# Antibody mutations at the helical face of a DUF3227 protein

The antibody Fv examined here covered a mostly helical surface of a DUF3227 domain-containing protein from a Candidatus Bathyarchaeota archaeon. That surface mixed aromatic and aliphatic side chains with polar groups and accessible backbone. All structures and binding effects were computed, not measured, and may be mistaken.

Target sequence: MTETEELFNNILIEAIDEGLLILSESGREVVYFHLHNFYGLKKEDIPKNLVTFLNCIRKIFGSGAFVIEKSIIRTLYKKIGLEFSEKEEYDFIKCLDALKEHFRKGL

Starting Fv: VH: DVQLVESGGGLVQPGGSRKLSCAASGFTFSSYPMHWVRQAPEMGLEWVAYITDGGDVTYYGDTVKGRFTISRDNPKNTLFLQMTSLRSEDTAMYYCARFDYNFLDYIYGMDYWGQGTSVTVSS VL: NIMLTQSPSSLAVSAGERVTMSCKSTQSLDFSPLGKPFLAWYQQKPGQSPKLLIYWASTRYSGVPDRFTGSGSGTDFTLTINSVQPEDLAVYYCHQIRPPFTFGGGTKLEIK

Co-folded model of the target and the binder:
Amino acid sequence: MTETEELFNNILIEAIDEGLLILSESGREVVYFHLHNFYGLKKEDIPKNLVTFLNCIRKIFGSGAFVIEKSIIRTLYKKIGLEFSEKEEYDFIKCLDALKEHFRKGL
Amino acid sequence: DVQLVESGGGLVQPGGSRKLSCAASGFTFSSYPMHWVRQAPEMGLEWVAYITDGGDVTYYGDTVKGRFTISRDNPKNTLFLQMTSLRSEDTAMYYCARFDYNFLDYIYGMDYWGQGTSVTVSS
Amino acid sequence: NIMLTQSPSSLAVSAGERVTMSCKSTQSLDFSPLGKPFLAWYQQKPGQSPKLLIYWASTRYSGVPDRFTGSGSGTDFTLTINSVQPEDLAVYYCHQIRPPFTFGGGTKLEIK
């Protein structure tokens, strides 16, 4: 893992941590519990296992998961200095891949 | 109506193999984690295996780890248990069970069970 | 691994009596963020598959009569049937939801 990739992953973990706060602190901890207990996924490993993360939150929240996904994307845009549009439809995986590439180029 | 129907049981010799199936209907199968649970004659329940809704993570009981493989075919609404190196102590009724942890309803349990399929490993 | 011990292993009571049975865990089942224990109870009537009875130690699953009451926290849990009915003849199992998803050994309830 390159130093740039490690930095992006740390920023992504921060964005997930903060983006999940729309659920409250207790709600965030419930998500981390489900990830670990039912999916075997530790918080630090989420950036390498985004599909598993996405599957978990979609199982928990159903259609409501899109609100959480958007909250994470919004937080990540802010952290890397990009303008976020509330009106756009975001594909979580594609969006994060694009942001990772943007981050790599900008450093 | 939620229905789970196990099949594939029967008589098998020690050291043999058997693949159980669980056919699901009446719900969106791909949205639910699943368990296999067994019950030896006149005994209690023993958890056997777990699989996530997408099939990407599996857990096994210590007594079956390395010999049993849980899998699912979500397009066909079917759960499987591949059993190998069977022993007399594997003789049991095998149930498949749907697991629910819907955060909105806060249900954490096996809310629907099949009727079971019997496996007999005769020595 | 988390182990669950149920007691008594069996009991017999008359219809209308109160029944209490115990489930003890080798580790706390509390989930501190929600202040609730991850413990479930199942009922298995003769010749039938198990049915979910209670989750979160004390929350009745849909359709479960209010005579069934779950309680407890930490490592000690209780299932109480306030006024036992003939149809309550069953084995009752406790269950916890952390890997390896352990069941207790069961308590067999008979009606005199």

H: and L: mark heavy- and light-chain residues, numbered sequentially along each chain; unprefixed residues belong to the target. Initially, the light chain lay along S26, E29, V30 and F33, the heavy chain covered H34, Y39 and K59 through F61, and both met at N37 and F38. Each mutant was built on the current lead and compared with it.

## CDR-L3 and CDR-H2 beside N37 and Y39

L:P99R replaced a CDR-L3 proline that only grazed N37. The sequence containing it was predicted to bind the target far more loosely. No reliable bound structure emerged, so contacts could not explain the result, and the starting design remained the current lead.

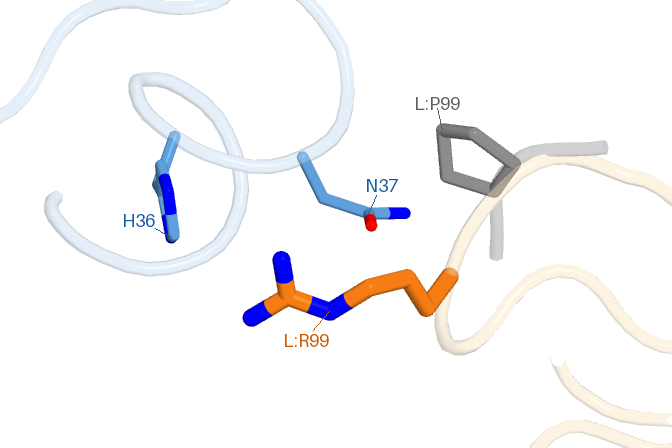
L:P99R beside H36 and N37, with the old side chain in gray, the new one in orange and target residues in blue. In every panel, a dashed line is a polar contact in that particular model; the text counts only contacts that most of the models share.

L:I97L altered a side chain that rested on F33 and F38, at a position whose backbone hydrogen-bonded to N37. Against the target, it made for an essentially unchanged binder in the prediction and was not kept. Leucine preserved the backbone bond but lost the packing, while L:R98 settled against F33 and H:Y101 against Y39. These gains may have offset the loss.

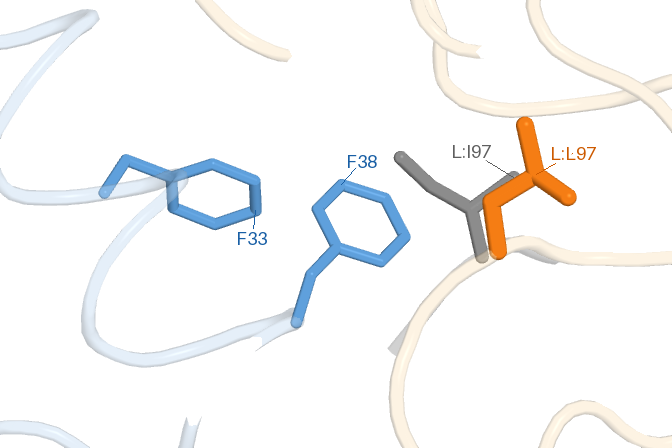
L:I97L with target residues F33 and F38.

H:D53E lengthened a CDR-H2 aspartate that hydrogen-bonded to Y39. Its predicted effect was to strengthen binding, and the mutant became the current lead. Glutamate kept the bond and also packed against Y39, although H:Y59 lost its bond to the H36 backbone. The extra methylene probably let the acid lie along the tyrosine while still reaching its hydroxyl.

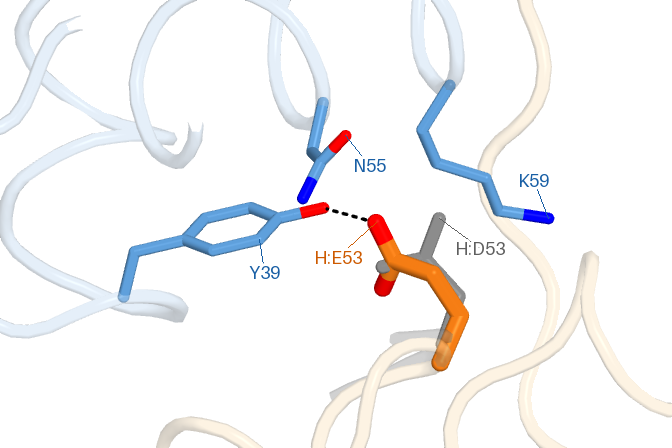
H:D53E with target residues Y39, N55 and K59.

L:I97S put a small polar residue in place of the isoleucine lying on F33 and F38. This mutant was predicted to bind more loosely than the current lead and was dropped. Serine retained the N37 backbone bond and F38 contact, and H:L104 reached F61, but packing on F33 was lost. Unlike in the leucine mutant, no neighbor took over that contact, which suggested that covering F33 mattered.

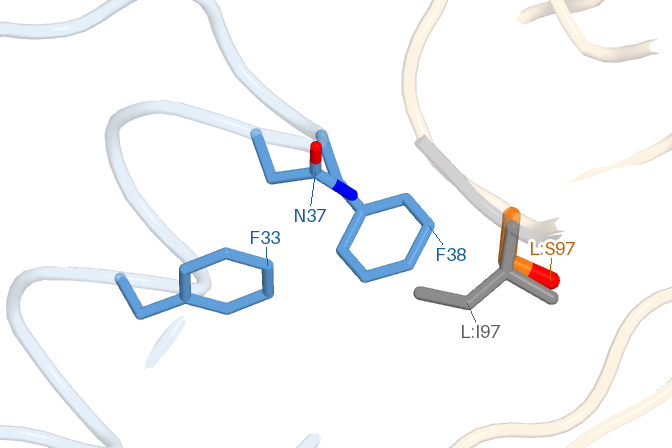
L:I97S with target residues F33, N37 and F38.

## Light-chain loops from V30 to N37

L:L34F enlarged a CDR-L1 leucine that sat against V30. The resulting sequence was predicted to bind more loosely and was set aside. Phenylalanine still touched V30, but L:P33 came away from S26 and E29, and L:I97 from F33. The bulkier ring apparently shifted its neighbors without finding a new partner.

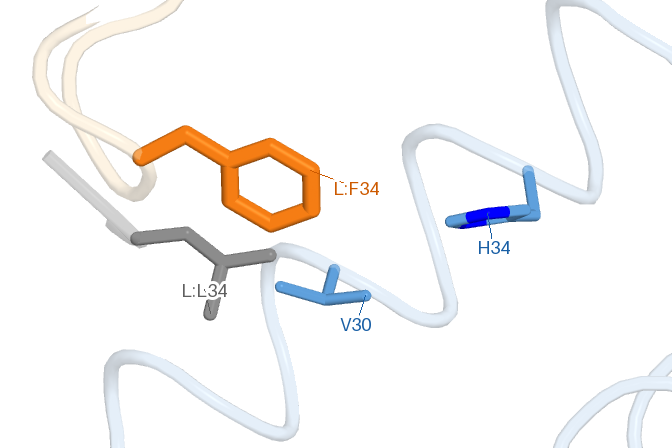
L:L34F with target residues V30 and H34.

L:P99R was tested again, now alongside H:D53E, with the proline still barely reaching N37. It made for a better predicted binder and became part of the current lead. Arginine hydrogen-bonded to the backbone of H36 and N37, and its own backbone bonded to N37. Meanwhile, H:Y59 lost its N37 bond and L:I97 left F38.

Arginine offers hydrogen-bond donors that proline lacks, well suited to carbonyls near a helix end. Because the same mutation had fared so poorly before, its benefit may have depended on H:D53E, or the earlier prediction may have been unreliable.

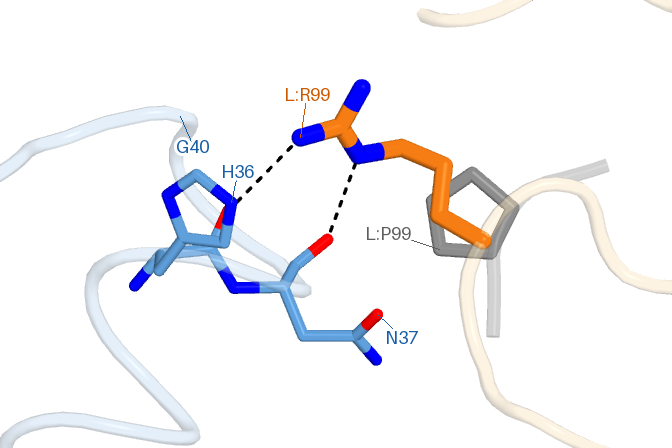
L:P99R with target residues H36, N37 and G40.

## Heavy-chain loops facing T52 through F61

H:P33Q exchanged a CDR-H1 proline packed against K59 for a flexible amide. Its computed effect was to weaken binding, so the proline stayed. Glutamine left K59 and merely brushed F38. H:Y50 gained bonds to the N37 and F38 backbone, and H:D56 to N55, but H:E53 lost its Y39 packing and H:Y59 its hold on F38 and G40. The compact proline may have helped position the adjacent CDR-H2 loop.

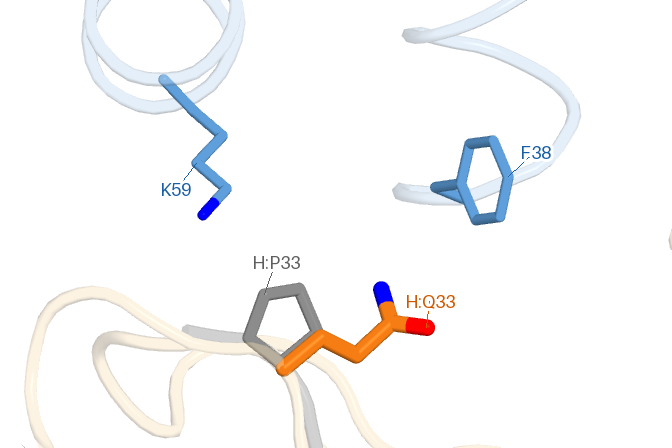
H:P33Q with target residues F38 and K59.

H:F103Y added a hydroxyl to a CDR-H3 ring that lay on I60 and F61, at a position with a backbone-to-backbone hydrogen bond to I60. The mutant was expected to bind far more loosely than the current lead and was discarded. The complex could not be modelled with confidence, leaving the cause of so large an effect unclear.

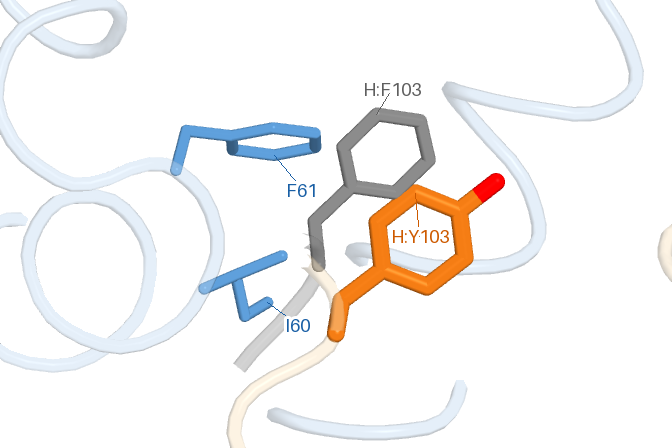
H:F103Y with target residues I60 and F61.

H:D56Y placed a large aromatic residue where a CDR-H2 aspartate lightly touched T52 and N55. The sequence containing it was predicted to bind much more loosely, and the aspartate was retained. No dependable binding geometry was found. Tyrosine may have been too bulky for this polar edge, though no contacts were available to confirm that.

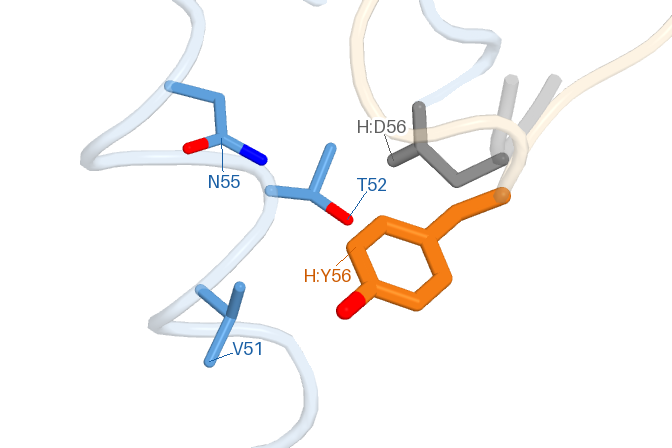
H:D56Y with target residues V51, T52 and N55.

## Aromatic residues around F38

L:F101K substituted lysine for a CDR-L3 phenylalanine packed against F38. It made for a much worse predicted binder and was not adopted. Lysine only skimmed N37 and F38. H:Y108 and L:I97 moved onto F38 and H:D56 bonded to T52, but L:I97 gave up F33. A flexible, charged chain was probably a poor replacement for a ring against this nonpolar surface.

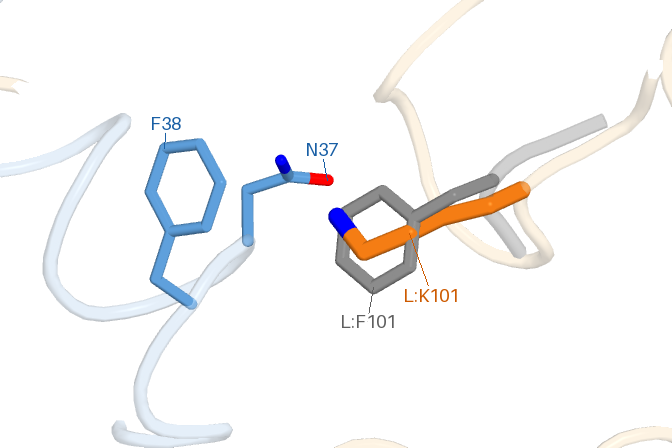
L:F101K with target residues N37 and F38.

H:Y101H changed a CDR-H3 tyrosine that contacted H34, F38 and K59 and hydrogen-bonded to Y39. In the prediction, it weakened binding sharply, and the current lead was unchanged. The mutant had no trustworthy placement on the target. The smaller, more polar imidazole may have been unable to span the same residues.

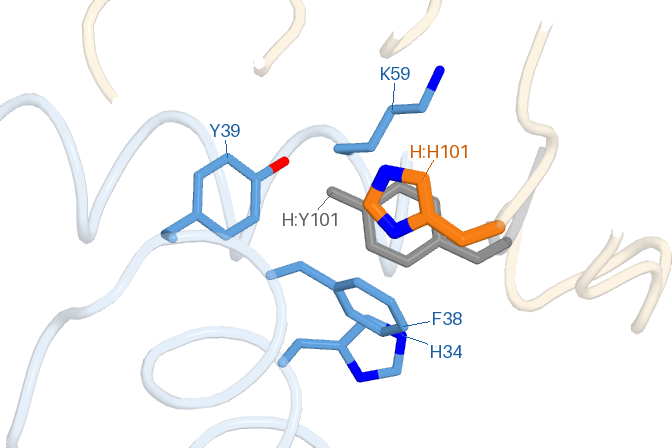
H:Y101H with target residues H34, F38, Y39 and K59.

H:F99N replaced another CDR-H3 ring, which rested on F38, with a short amide. This mutant was computed to bind far more loosely than the current lead and was abandoned. It also lacked a credible bound model. Loss of aromatic packing was a plausible cause, consistent with the result for L:F101K.

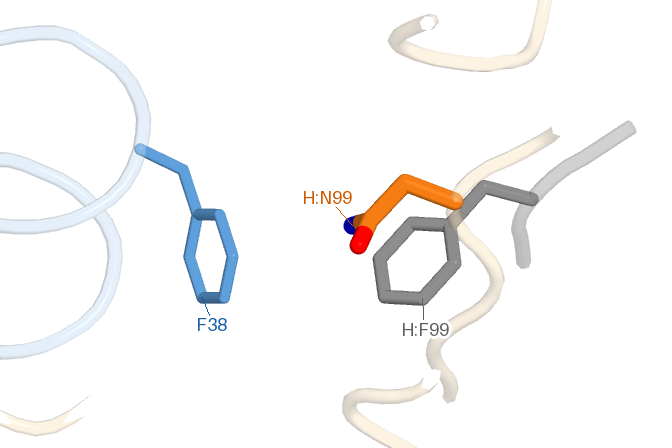
H:F99N with target residue F38.

## CDR-L1 and CDR-H3 across the helical face

L:F38I converted a CDR-L1 phenylalanine that packed on the target's F33 to a branched aliphatic residue. The sequence containing it was predicted to bind more tightly and became the current lead. Isoleucine maintained the F33 contact, H:Y108 gained packing on the target's F38, and H:D56 bonded to N55, although H:E53 no longer packed on Y39. The smaller hydrophobic side chain may have let the surrounding loops settle more favorably.

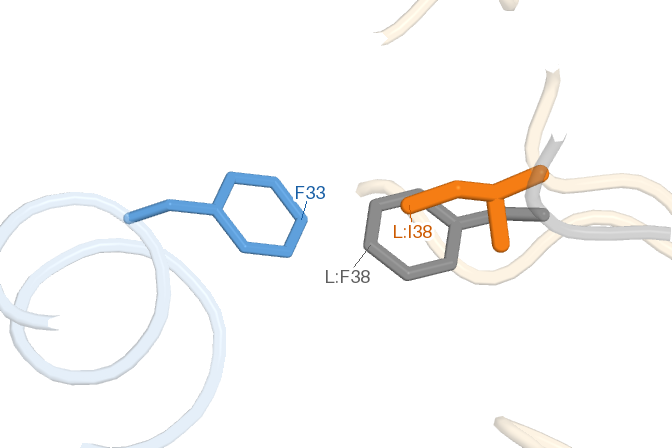
L:F38I with target residue F33.

L:F31P removed a CDR-L1 ring that bridged V30 and F33. It made for a worse predicted binder and was not carried forward. Proline held no persistent target contact. L:P33 shifted from E29 to V30, H:F103 reached G62 and H:Y106 bonded to the I60 backbone, while H:P33 lost K59 and H:D56 lost N55. This rearrangement apparently could not make up for the missing ring.

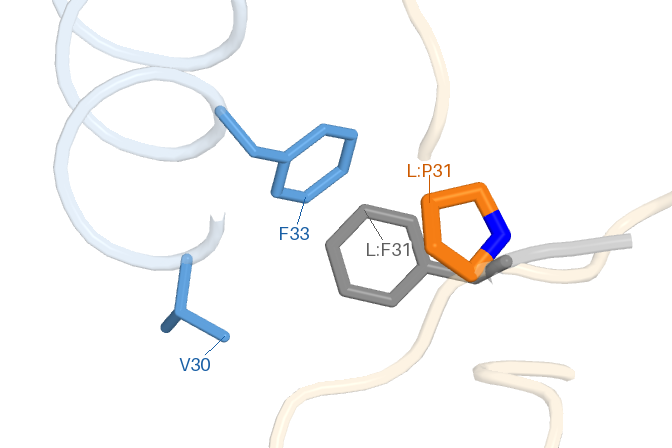
L:F31P with target residues V30 and F33.

H:Y101S shortened the tyrosine, which at this stage packed on H34, F38 and K59. Its expected effect was to weaken binding, and tyrosine was kept. Serine barely reached H34 and K59, and the contacts of H:P33 with K59 and H:D56 with N55 disappeared. Both replacements suggested a need for a broad ring here, although size alone did not explain the larger penalty for histidine in an earlier background.

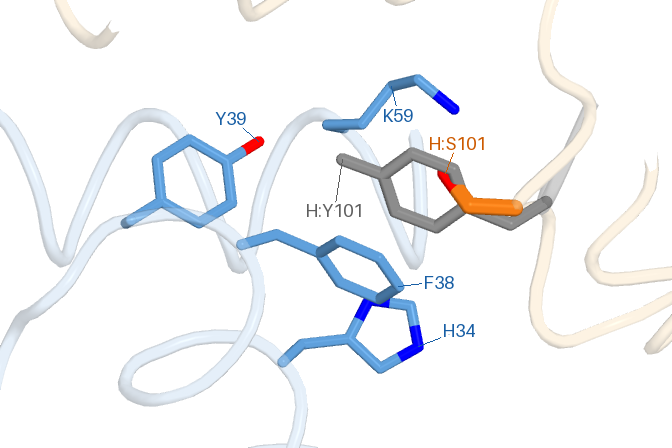
H:Y101S with target residues H34, F38, Y39 and K59.

H:F103Y was revisited in the presence of L:F38I, with the phenylalanine still lying on I60 and F61. The mutant was predicted to bind about as tightly as the current lead and did not replace it. Tyrosine made the same packing contacts, while H:D56 lost its N55 bond. The hydroxyl offered no benefit in either test, but the contacts did not explain why it was tolerated only here.

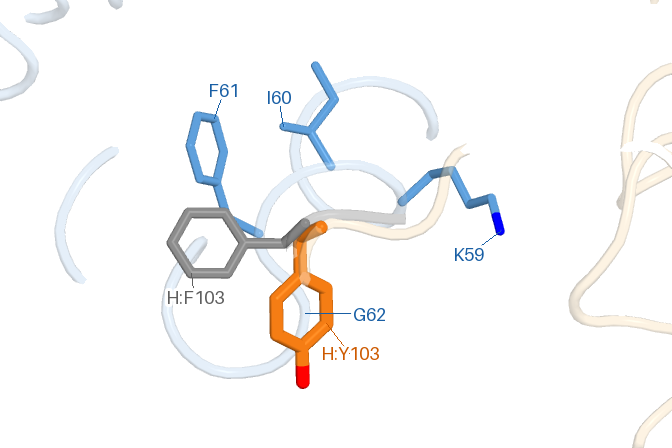
H:F103Y with target residues K59, I60, F61 and G62.

## The assembled interface

The best design overall was H:D53E + L:P99R + L:F38I. Its interface was modelled with confidence, and it was predicted to bind far more tightly than the starting Fv.

Final Fv: VH: DVQLVESGGGLVQPGGSRKLSCAASGFTFSSYPMHWVRQAPEMGLEWVAYITEGGDVTYYGDTVKGRFTISRDNPKNTLFLQMTSLRSEDTAMYYCARFDYNFLDYIYGMDYWGQGTSVTVSS VL: NIMLTQSPSSLAVSAGERVTMSCKSTQSLDFSPLGKPILAWYQQKPGQSPKLLIYWASTRYSGVPDRFTGSGSGTDFTLTINSVQPEDLAVYYCHQIRRPFTFGGGTKLEIK

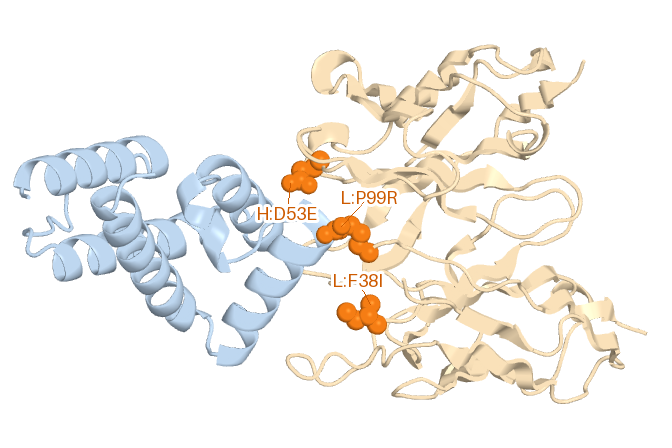
The whole final complex, with the target in pale blue, the binder in pale orange and side chains that differ from the start as orange spheres.

## What the target surface favored

The predictions favored an aromatic enclosure around the target's F38. H:F99, H:Y101 and L:F101 each resisted the more polar replacements tried, and H:Y50, H:Y59 and H:Y108 completed the cluster. The V30 and F33 patch favored hydrophobic residues of matched size: a ring at L:31, leucine at L:34 and isoleucine at L:38 and L:97, with leucine tolerated at L:97. I60 and F61 accepted a ring at H:103, most consistently phenylalanine.

At the polar rim, the predictions favored long side chains with suitable bonding groups. Glutamate at H:53 bonded to Y39 and packed on K59 in the final model. Arginine at L:99 engaged the H36 and N37 backbone, though it helped only with that glutamate present. Proline at H:33 and aspartate at H:56 were preferred to the larger residues tested.

The changes to avoid, according to these predictions, were polar or charged substitutions around the target's F38, loss of cover over V30 and F33, and added bulk at L:34 or H:56.